Substitutions in a minibinder against a DUF4468 domain-containing protein

The starting design is a helical minibinder of 65 residues, modelled against a DUF4468 domain-containing protein.

Target sequence: MKKIFVLLLFTLNYSYSQIDSISSIYPNIDSKIVKLDSISDEVIYNKIKSWIQTYYKNPNIVLKGDIKNEMVRIEGVSYFIYNWMGKQTAPMYYTLEVNIKDNKYKFDYLSVRLFDDKKQISYLYDNKGHLKKQRYIKDMYESILNNLNELHFGIYKYITNNNKNDW

Starting binder: MTEEEKEIKELMKEVFAERGEEFDEDDNFIHVYPLKQFLKRMTPESIESADLPPKLKEYLKKKLS

A model of the two together, with the target as the first chain:
């Protein structure tokens, strides 16, 4: 019983580590090429279109580009947090493009703008390309990175998850 | 930068120093933006109980009155 339980834990953990996180946002946000085993461009495209319908409150408003089986482009907003005399919240405006081929897709943030005045990510960095030292800047960086990865992993999970087989 | 914004920036410089936090002399945005967020959410009563310097409390209370 205990040995079987340990083996199951190993297999579950192995499944979760299929794709790399976004770890660099400056000077450019890492694009990610995600390889998928035996999933055609048509299936990938249809699943991404389905994910948009379920993830966004107003899917038709966020969908800005659509080339069947080849590309989907989204403009959306998420919110990051930081501590500056207490909890603060600010918008992160993004343009996300997913380019699709048989058995893979490229996940690519074309634009990310911060706050109501649409600042570049470079706001977080000094003239030498180092993250600014203030604690609230570190908080912004971590929250922004988390937001970017939530979409990246969320789309991957949706494409690869067969919950629809649980009927 | 307005005179009000200059006063806020000097006040926040003192606050950051007291807390041992790095202050960005060149960032005029960050010292105004969170203040506007405070004004959307706070009442005179919540300002009085907040862990903020007295000068910042007085400024916020004046803005809400």
């Amino acid at each position: 019983m205990k040995k079987i339980f340990v083996l199951l834990l190993f297999t579950l953990n192995y499944s979760y580590s299929q794709i790399d996180s976004i770890s660099s946002i400056y000077p450019n946000i890492d694009s990610k090429i995600v390889k998928l085993d035996s999933i055609s461009d048509e299936v990938i495209y249809n699943k991404i279109k389905s994910w948009i319908q379920t993830y966004y409150k107003n899917p038709n408003i966020v969908l800005k580009g659509d080339i069947k089986n080849e590309m989907v482009r989204i403009e959306g907003v998420s919110y990051f947090i930081y501590n500056w005399m207490g909890k603060q919240t600010a918008p992160m405006y993004y343009t996300l493009e997913v380019n699709i081929k048989d058995n893979k897709y490229k996940f690519d943030y074309l634009s990310v703008r911060l706050f109501d005045d649409k600042k570049q990510i470079s706001y977080l960095y000094d003239n030498k390309g180092h993250l600014k030292k203030q604690r609230y800047i570190k908080d912004m960086y971590e929250s922004i990175l988390n937001n970017l990865n939530e979409l990246h992993f969320g789309i991957y999970k949706y494409i690869t998850n067969n919950n629809k087989n649980d009927w | 930068m307005t005179e009000e914004e200059k006063e806020i920036k000097e006040l926040m410089k003192e606050v950051f120093a007291e807390r041992g936090e790095e202050f960005d002399e060149d960032d005029n945005f960050i010292h105004v933006y969170p203040l506007k967020q405070f004004l959307k959410r706070m009442t005179p009563e919540s300002i009085e109980s907040a862990d903020l310097p007295p000068k910042l409390k007085e400024y916020l209370k004046k803005k809400l009155s």

Residues numbered above 65 here belong to the target, and all others to the binder. The binder's first helix lays M12, V15, F16 and R19 against the target loop bearing W84 and M85. Its second helix presents D27, F29, I30, Y33 and P34 to a largely aromatic surface that includes Y82, W84, F115, Y123 and Y136. All structures and outcomes come from computation, with nothing measured by experiment. Each round is built on the running best and compared with it.

Round 1 makes E21H/I30V/P34Y. Loop residue E21 has no lasting target contact, I30 rests against Y82, W84 and Y136, and P34 meets W84 and Q88. The variant is a far poorer predicted binder and cannot be placed reliably. Valine may underfill the aromatic patch, or tyrosine may crowd it.

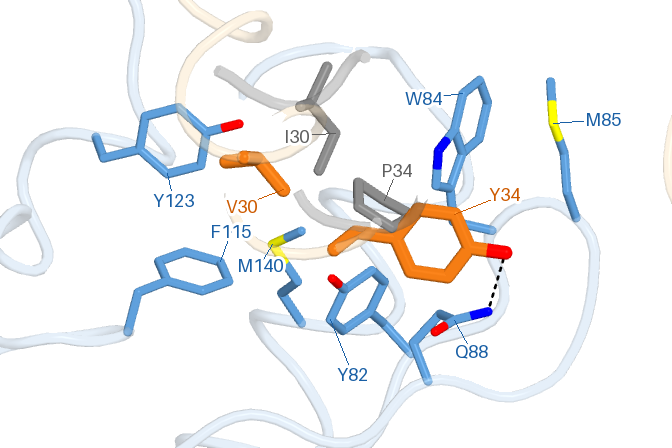
I30V and P34Y near target Y82, W84 and Q88, with old side chains gray, new ones orange and target residues blue. Here and below, any dashes link polar atoms that lie close in one sampled model; only those that persist from model to model count as bonds in the text.

Round 2 tries F23L/P34Y/R41K. F23 makes no regular contact, P34 lies against W84 and Q88, and R41 grazes K87. This comes out far behind in the prediction, with no dependable placement. Suspicion falls on P34Y, shared with round 1, although it is never tested alone.

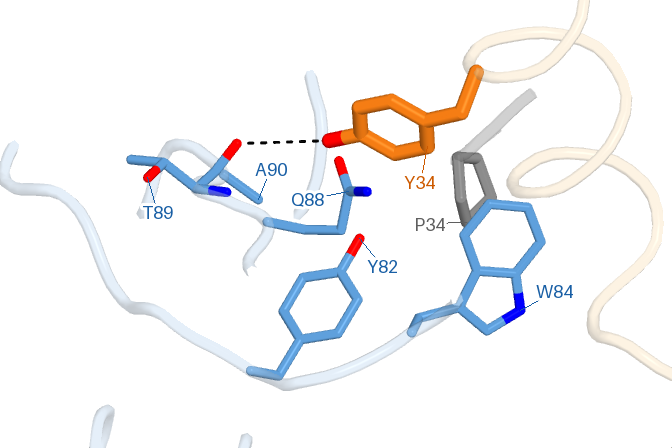
P34Y beside target Y82, W84 and Q88.

In round 3, R19K/E22D/P34R alters R19, which leans on M85, E22, which brushes K133 and Q134, and again P34. Predicted binding is much poorer and the binding mode uncertain. Two substitutions preserve charge, so the long, charged arginine beside W84 is the likeliest cause.

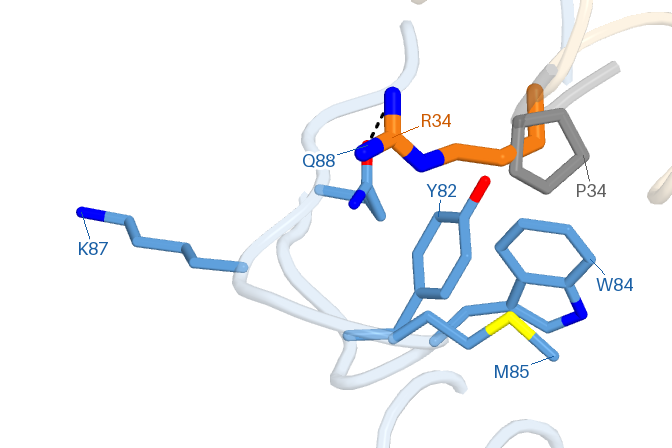
P34R among target Y82, W84, K87 and Q88.

Round 4 makes M12V/E22T/D27I. M12 touches W84 and M85, E22 is peripheral, and D27 hydrogen-bonds to Y123. The variant falls far behind in the prediction and finds no clear position. Isoleucine cannot make the aspartate's hydrogen bond, and valine has less reach than methionine; either could matter.

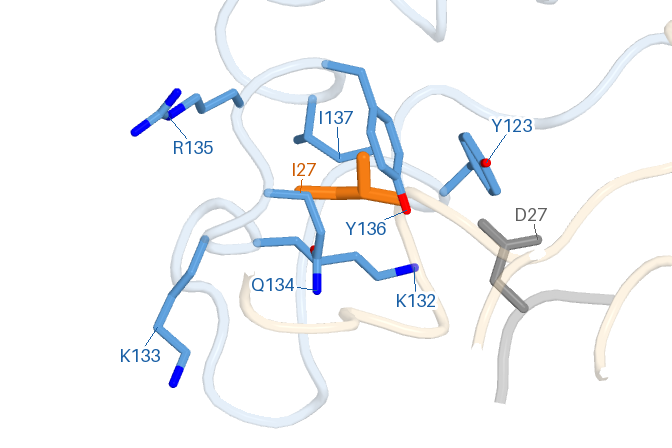
D27I, laid onto the earlier design's pose, near target Y123, K132 and Y136.

Round 5 tests Y33P, in the second helix where the tyrosine lies against F115 and D116. The result is a much poorer predicted binder with no trustworthy placement. Proline removes the aromatic ring and, lacking a backbone NH, may also distort the helix.

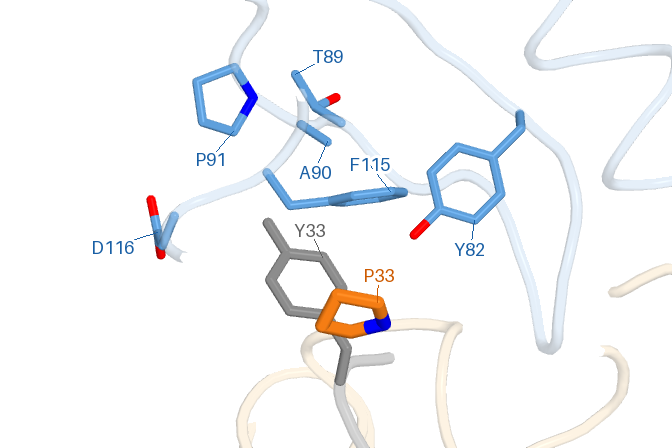
Y33P near target A90, F115 and D116.

Round 6 combines E22D/F23S/P34L, changing two loop residues with little or no target contact and the proline beside W84 and Q88. It comes out behind in the prediction, and its position is unresolved. Leucine may fit poorly here, or losing F23 may loosen the binder's own fold.

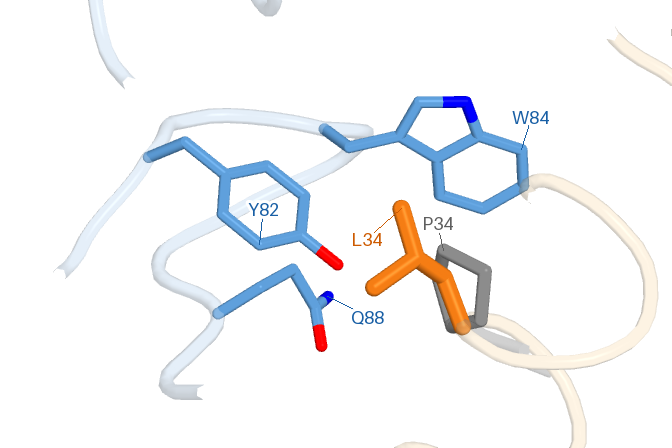
P34L, laid onto the earlier design's pose, beside target Y82, W84 and Q88.

Round 7 makes E21R/D24W/R41D at the margins. E21 has no regular partner, D24 skims K132, Q134 and Y136, and R41 skims K87. The prediction puts it far behind, without a reliable complex. Such faint contacts explain little, though two charge reversals and a bulky tryptophan are drastic changes.

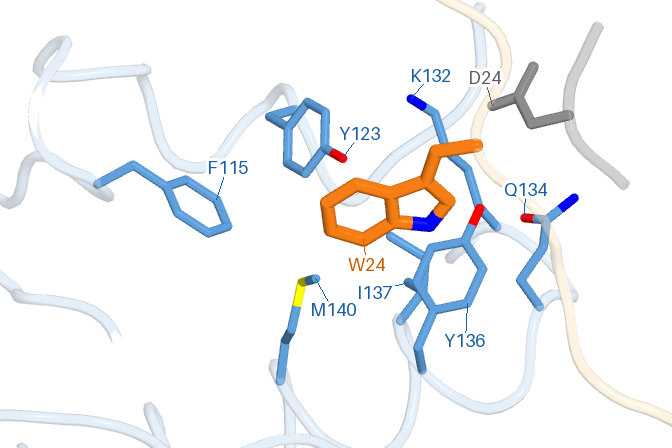
D24W, laid onto the earlier design's pose, near target K132, Q134 and Y136.

Round 8 tries E22I/F29E/P34W. Alongside the peripheral E22 and the proline at W84, it replaces F29, which nestles against F115, K119 and Y123. This is a far poorer predicted binder, again of uncertain placement. Glutamate probably cannot replace the ring's nonpolar surface, and tryptophan may be too large for position 34.

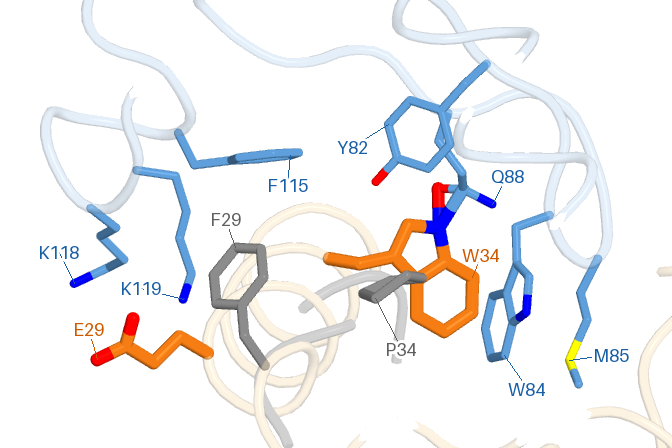
P34W and F29E with target Y82, W84, F115 and K119.

Round 9 tests L35I, where the second-helix leucine only brushes W84. The variant is a better predicted binder and becomes the running best. I35 itself has no persistent target contact, while D24 gains a hydrogen bond to Q134 and F16 leaves Y136. The contacts do not readily explain the gain, which may be indirect.

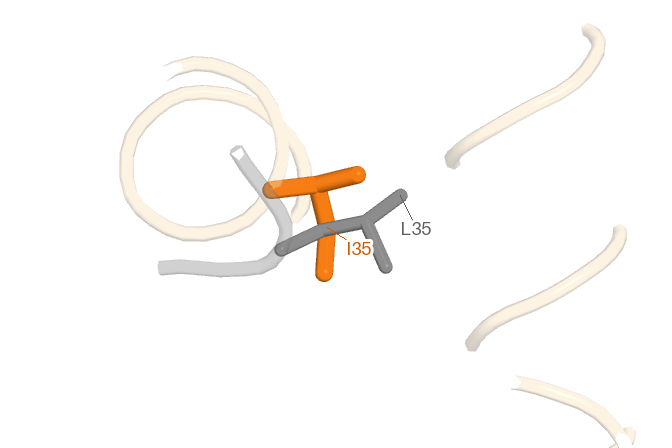
L35I, with no target residue close enough to be drawn.

Round 10 makes F16Y/D27E/P34N. In the running best, F16 touches W84 and M85, D27 hydrogen-bonds to Y123 and Y136, and P34 rests on W84. The trio comes out ahead in the prediction and is carried forward. Y16 hydrogen-bonds to W84, and the longer E27 reaches K132 and I137 while bonding to Y136. N34 sits against Y82 and W84 and hydrogen-bonds to Y82. A compact polar side chain may suit that spot better than the larger ones tried earlier, but the credit cannot be divided.

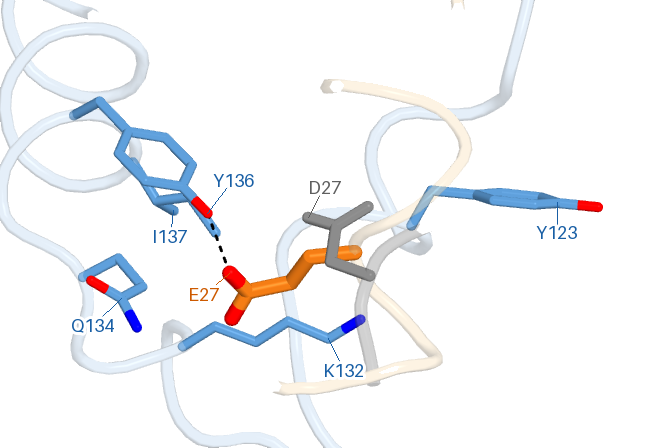
D27E among target Y123, K132, Y136 and I137.

Round 11 tries M12F/E27D/F38Y. M12 touches W84, E27 spans K132, Y136 and I137, and second-helix F38 lies against W84 and Q88. Predicted binding is far poorer. F12 adds contact with M85, D27 bonds to Y123 and Y136, and Y38 bonds to Q88 and the M85 backbone. However, D27 no longer reaches K132, and R41 loses its bond to Q88. The new hydrogen bonds may not repay the lost packing around position 38.

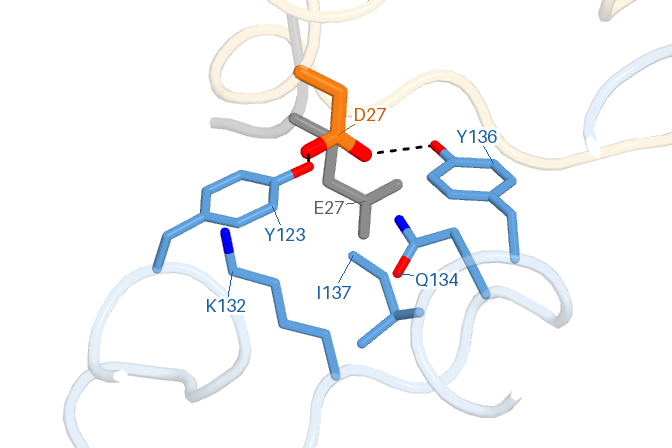
E27D near target Y123, K132 and Y136.

Round 12 makes Y16M/F29E/I30Y. Y16 bonds to W84, F29 meets F115, K119 and Y123, and I30 sits among F115, Y136, I137 and M140. The variant comes out far behind in the prediction. The binder settles differently, with M16 on M85, E29 disengaged, and Y30 against Y123, Q134 and Y136 and bonded to K132. Losing one nonpolar anchor while enlarging its neighbor plausibly displaces the helix.

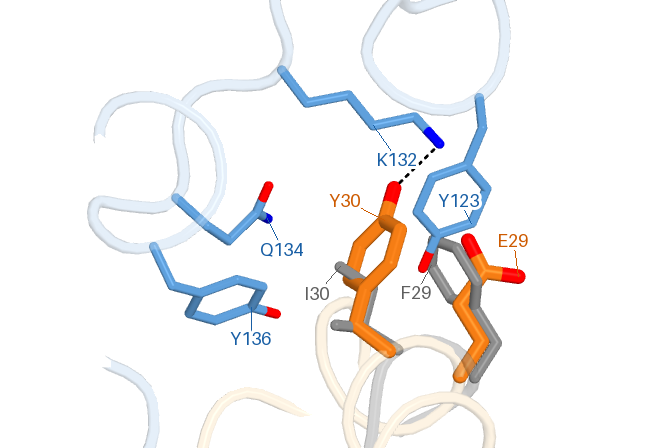
I30Y and F29E, with the old binder laid onto the new pose, near target Y123, K132, Q134 and Y136.

Round 13 tests F38M, replacing the ring against W84 and Q88. It is a poorer predicted binder. M38 only grazes W84, M85 and Q88, suggesting that a flexible chain covers this surface less well than a flat ring.

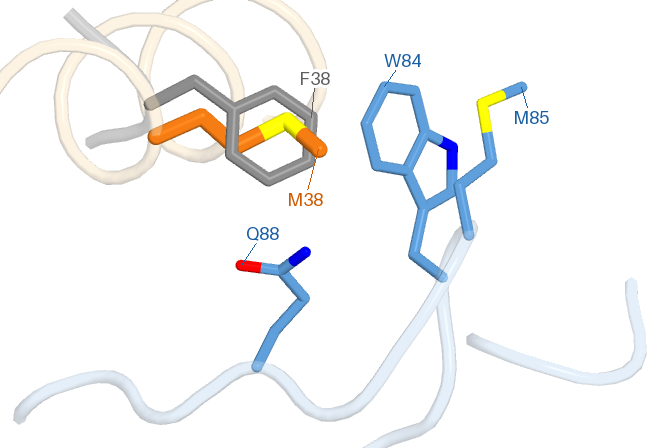
F38M beside target W84, M85 and Q88.

Round 14 combines E27D/I30F/N34H. E27 reaches K132, Y136 and I137, I30 occupies the patch between F115 and M140, and N34 bonds to Y82. The combination comes out behind in the prediction. D27 bonds to Y123 and Y136, F30 meets Y82, W84, Y136 and M140, and H34 bonds to Y82 and Q88. Meanwhile Y33 loses contact with T89, A90 and P91, so the larger rings may be easing the helix off that strand.

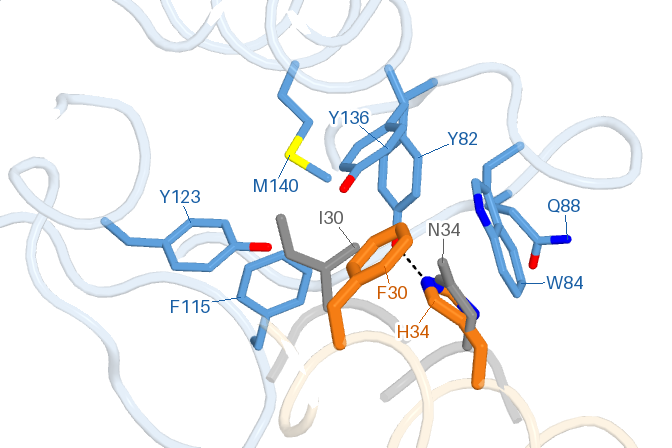
I30F and N34H among target Y82, W84, Q88 and Y136.

Round 15 makes Y16F/F29Y/I35L. Y16 bonds to W84, F29 lies against F115, K119 and Y123, and I35 scarcely reaches W84. This is a better predicted binder and the new running best. The restored F16 and L35 rest on Y136 and W84 respectively. Y29 stays against F115 and K119 and adds a hydrogen bond to D116. Keeping the ring while gaining a polar partner is a plausible advantage, though the two reversions may contribute.

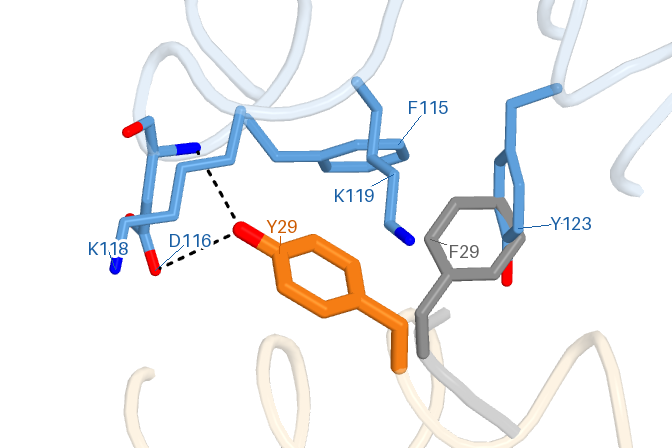
F29Y with target F115, D116 and K119.

Round 16 tries F16L/E22Q/N28F. F16 touches Y136, the E22 backbone bonds to Q134, and N28 brushes Y123. The prediction leaves it far behind, with no convincing placement. Glutamine could keep a backbone bond, so the ring lost at 16 or added at 28 seems more likely responsible.

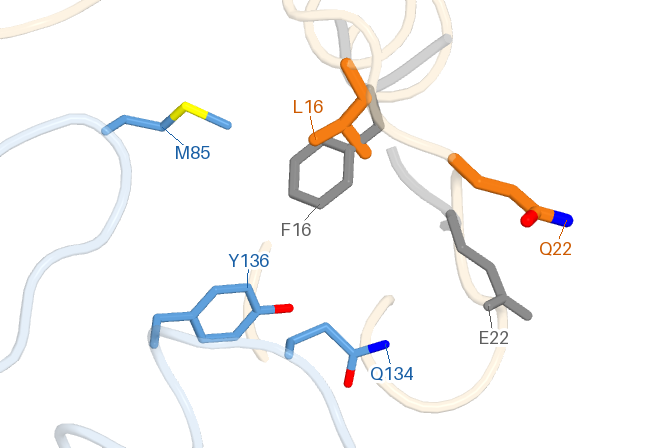
F16L and E22Q near target M85, Q134 and Y136.

Round 17 tests H31M, at a second-helix histidine that both touches and hydrogen-bonds to W84. The variant is a far poorer predicted binder. M31 keeps the touch but loses the bond, and the backbone bonds from E22 to Q134 and D26 to Y123 also disappear. The histidine's polar ring probably helps orient the binder.

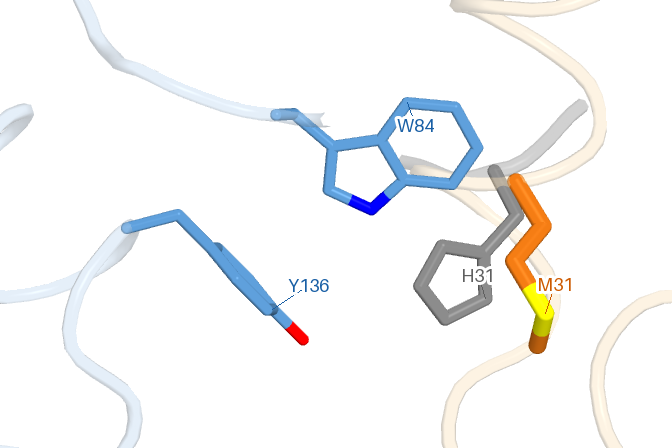
H31M beside target W84 and Y136.

Round 18 makes R19Y/E27V/Y33F. R19 leans on M85, E27 meets K132 and bonds to Y136, and Y33 covers A90, F115 and D116. It comes out far behind in the prediction and cannot be positioned with confidence. Valine removes the charge and hydrogen bond at 27, as isoleucine did in round 4, but neither acts alone.

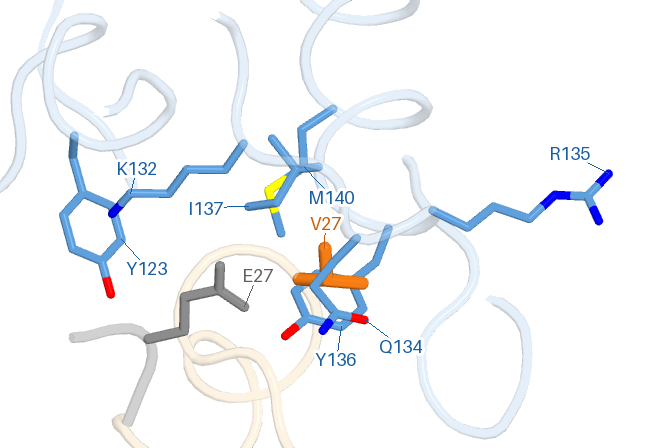
E27V, laid onto the earlier design's pose, near target Y123, K132 and Y136.

Round 19 tries V15M/I30F/L52R. V15 and loop residue L52 graze M85, while I30 sits among F115, Y123, Y136 and M140. Predicted binding is much poorer, and the arrangement is uncertain. Phenylalanine may crowd the patch, and arginine may be unwelcome beside the nonpolar M85.

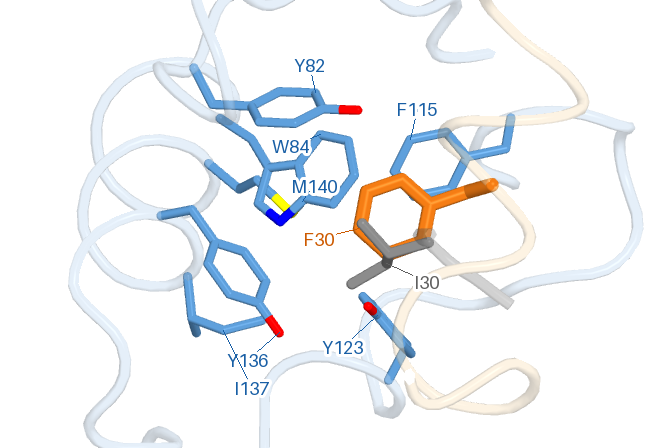
I30F among target F115, Y123, Y136 and M140.

The best design overall is that of round 15, a far better predicted binder than the start, with a confidently modelled interface. Its net substitutions are D27E/F29Y/P34N.

Final binder: MTEEEKEIKELMKEVFAERGEEFDEDENYIHVYNLKQFLKRMTPESIESADLPPKLKEYLKKKLS

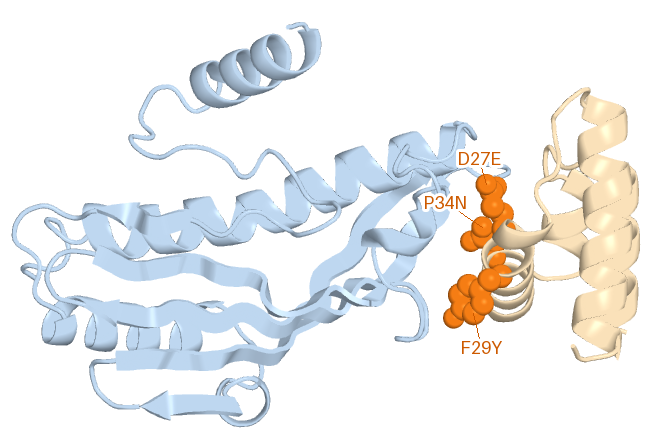
The final complex, with the target pale blue, the binder pale orange and side chains that differ from the start as orange spheres.

The predictions favor a binder whose second helix covers the target's aromatic surface and hydrogen-bonds along its edges. Single substitutions give the firmest evidence, supporting histidine at 31 and phenylalanine at 38, both against W84, and tyrosine over proline at 33, by F115 and D116. Combined substitutions suggest glutamate at 27 for K132 and Y136, tyrosine at 29 for F115 and D116, isoleucine at 30 for the patch around M140, and asparagine at 34 for Y82. Around these, M12 and L35 cover W84, R19 covers M85, and F16 meets Y136.

The predictions disfavor methionine at 31 or 38 and proline at 33. Less certainly, since other changes accompanied them, they argue against nonpolar residues at 27, glutamate at 29, valine or aromatic rings at 30, and bulky side chains at 34.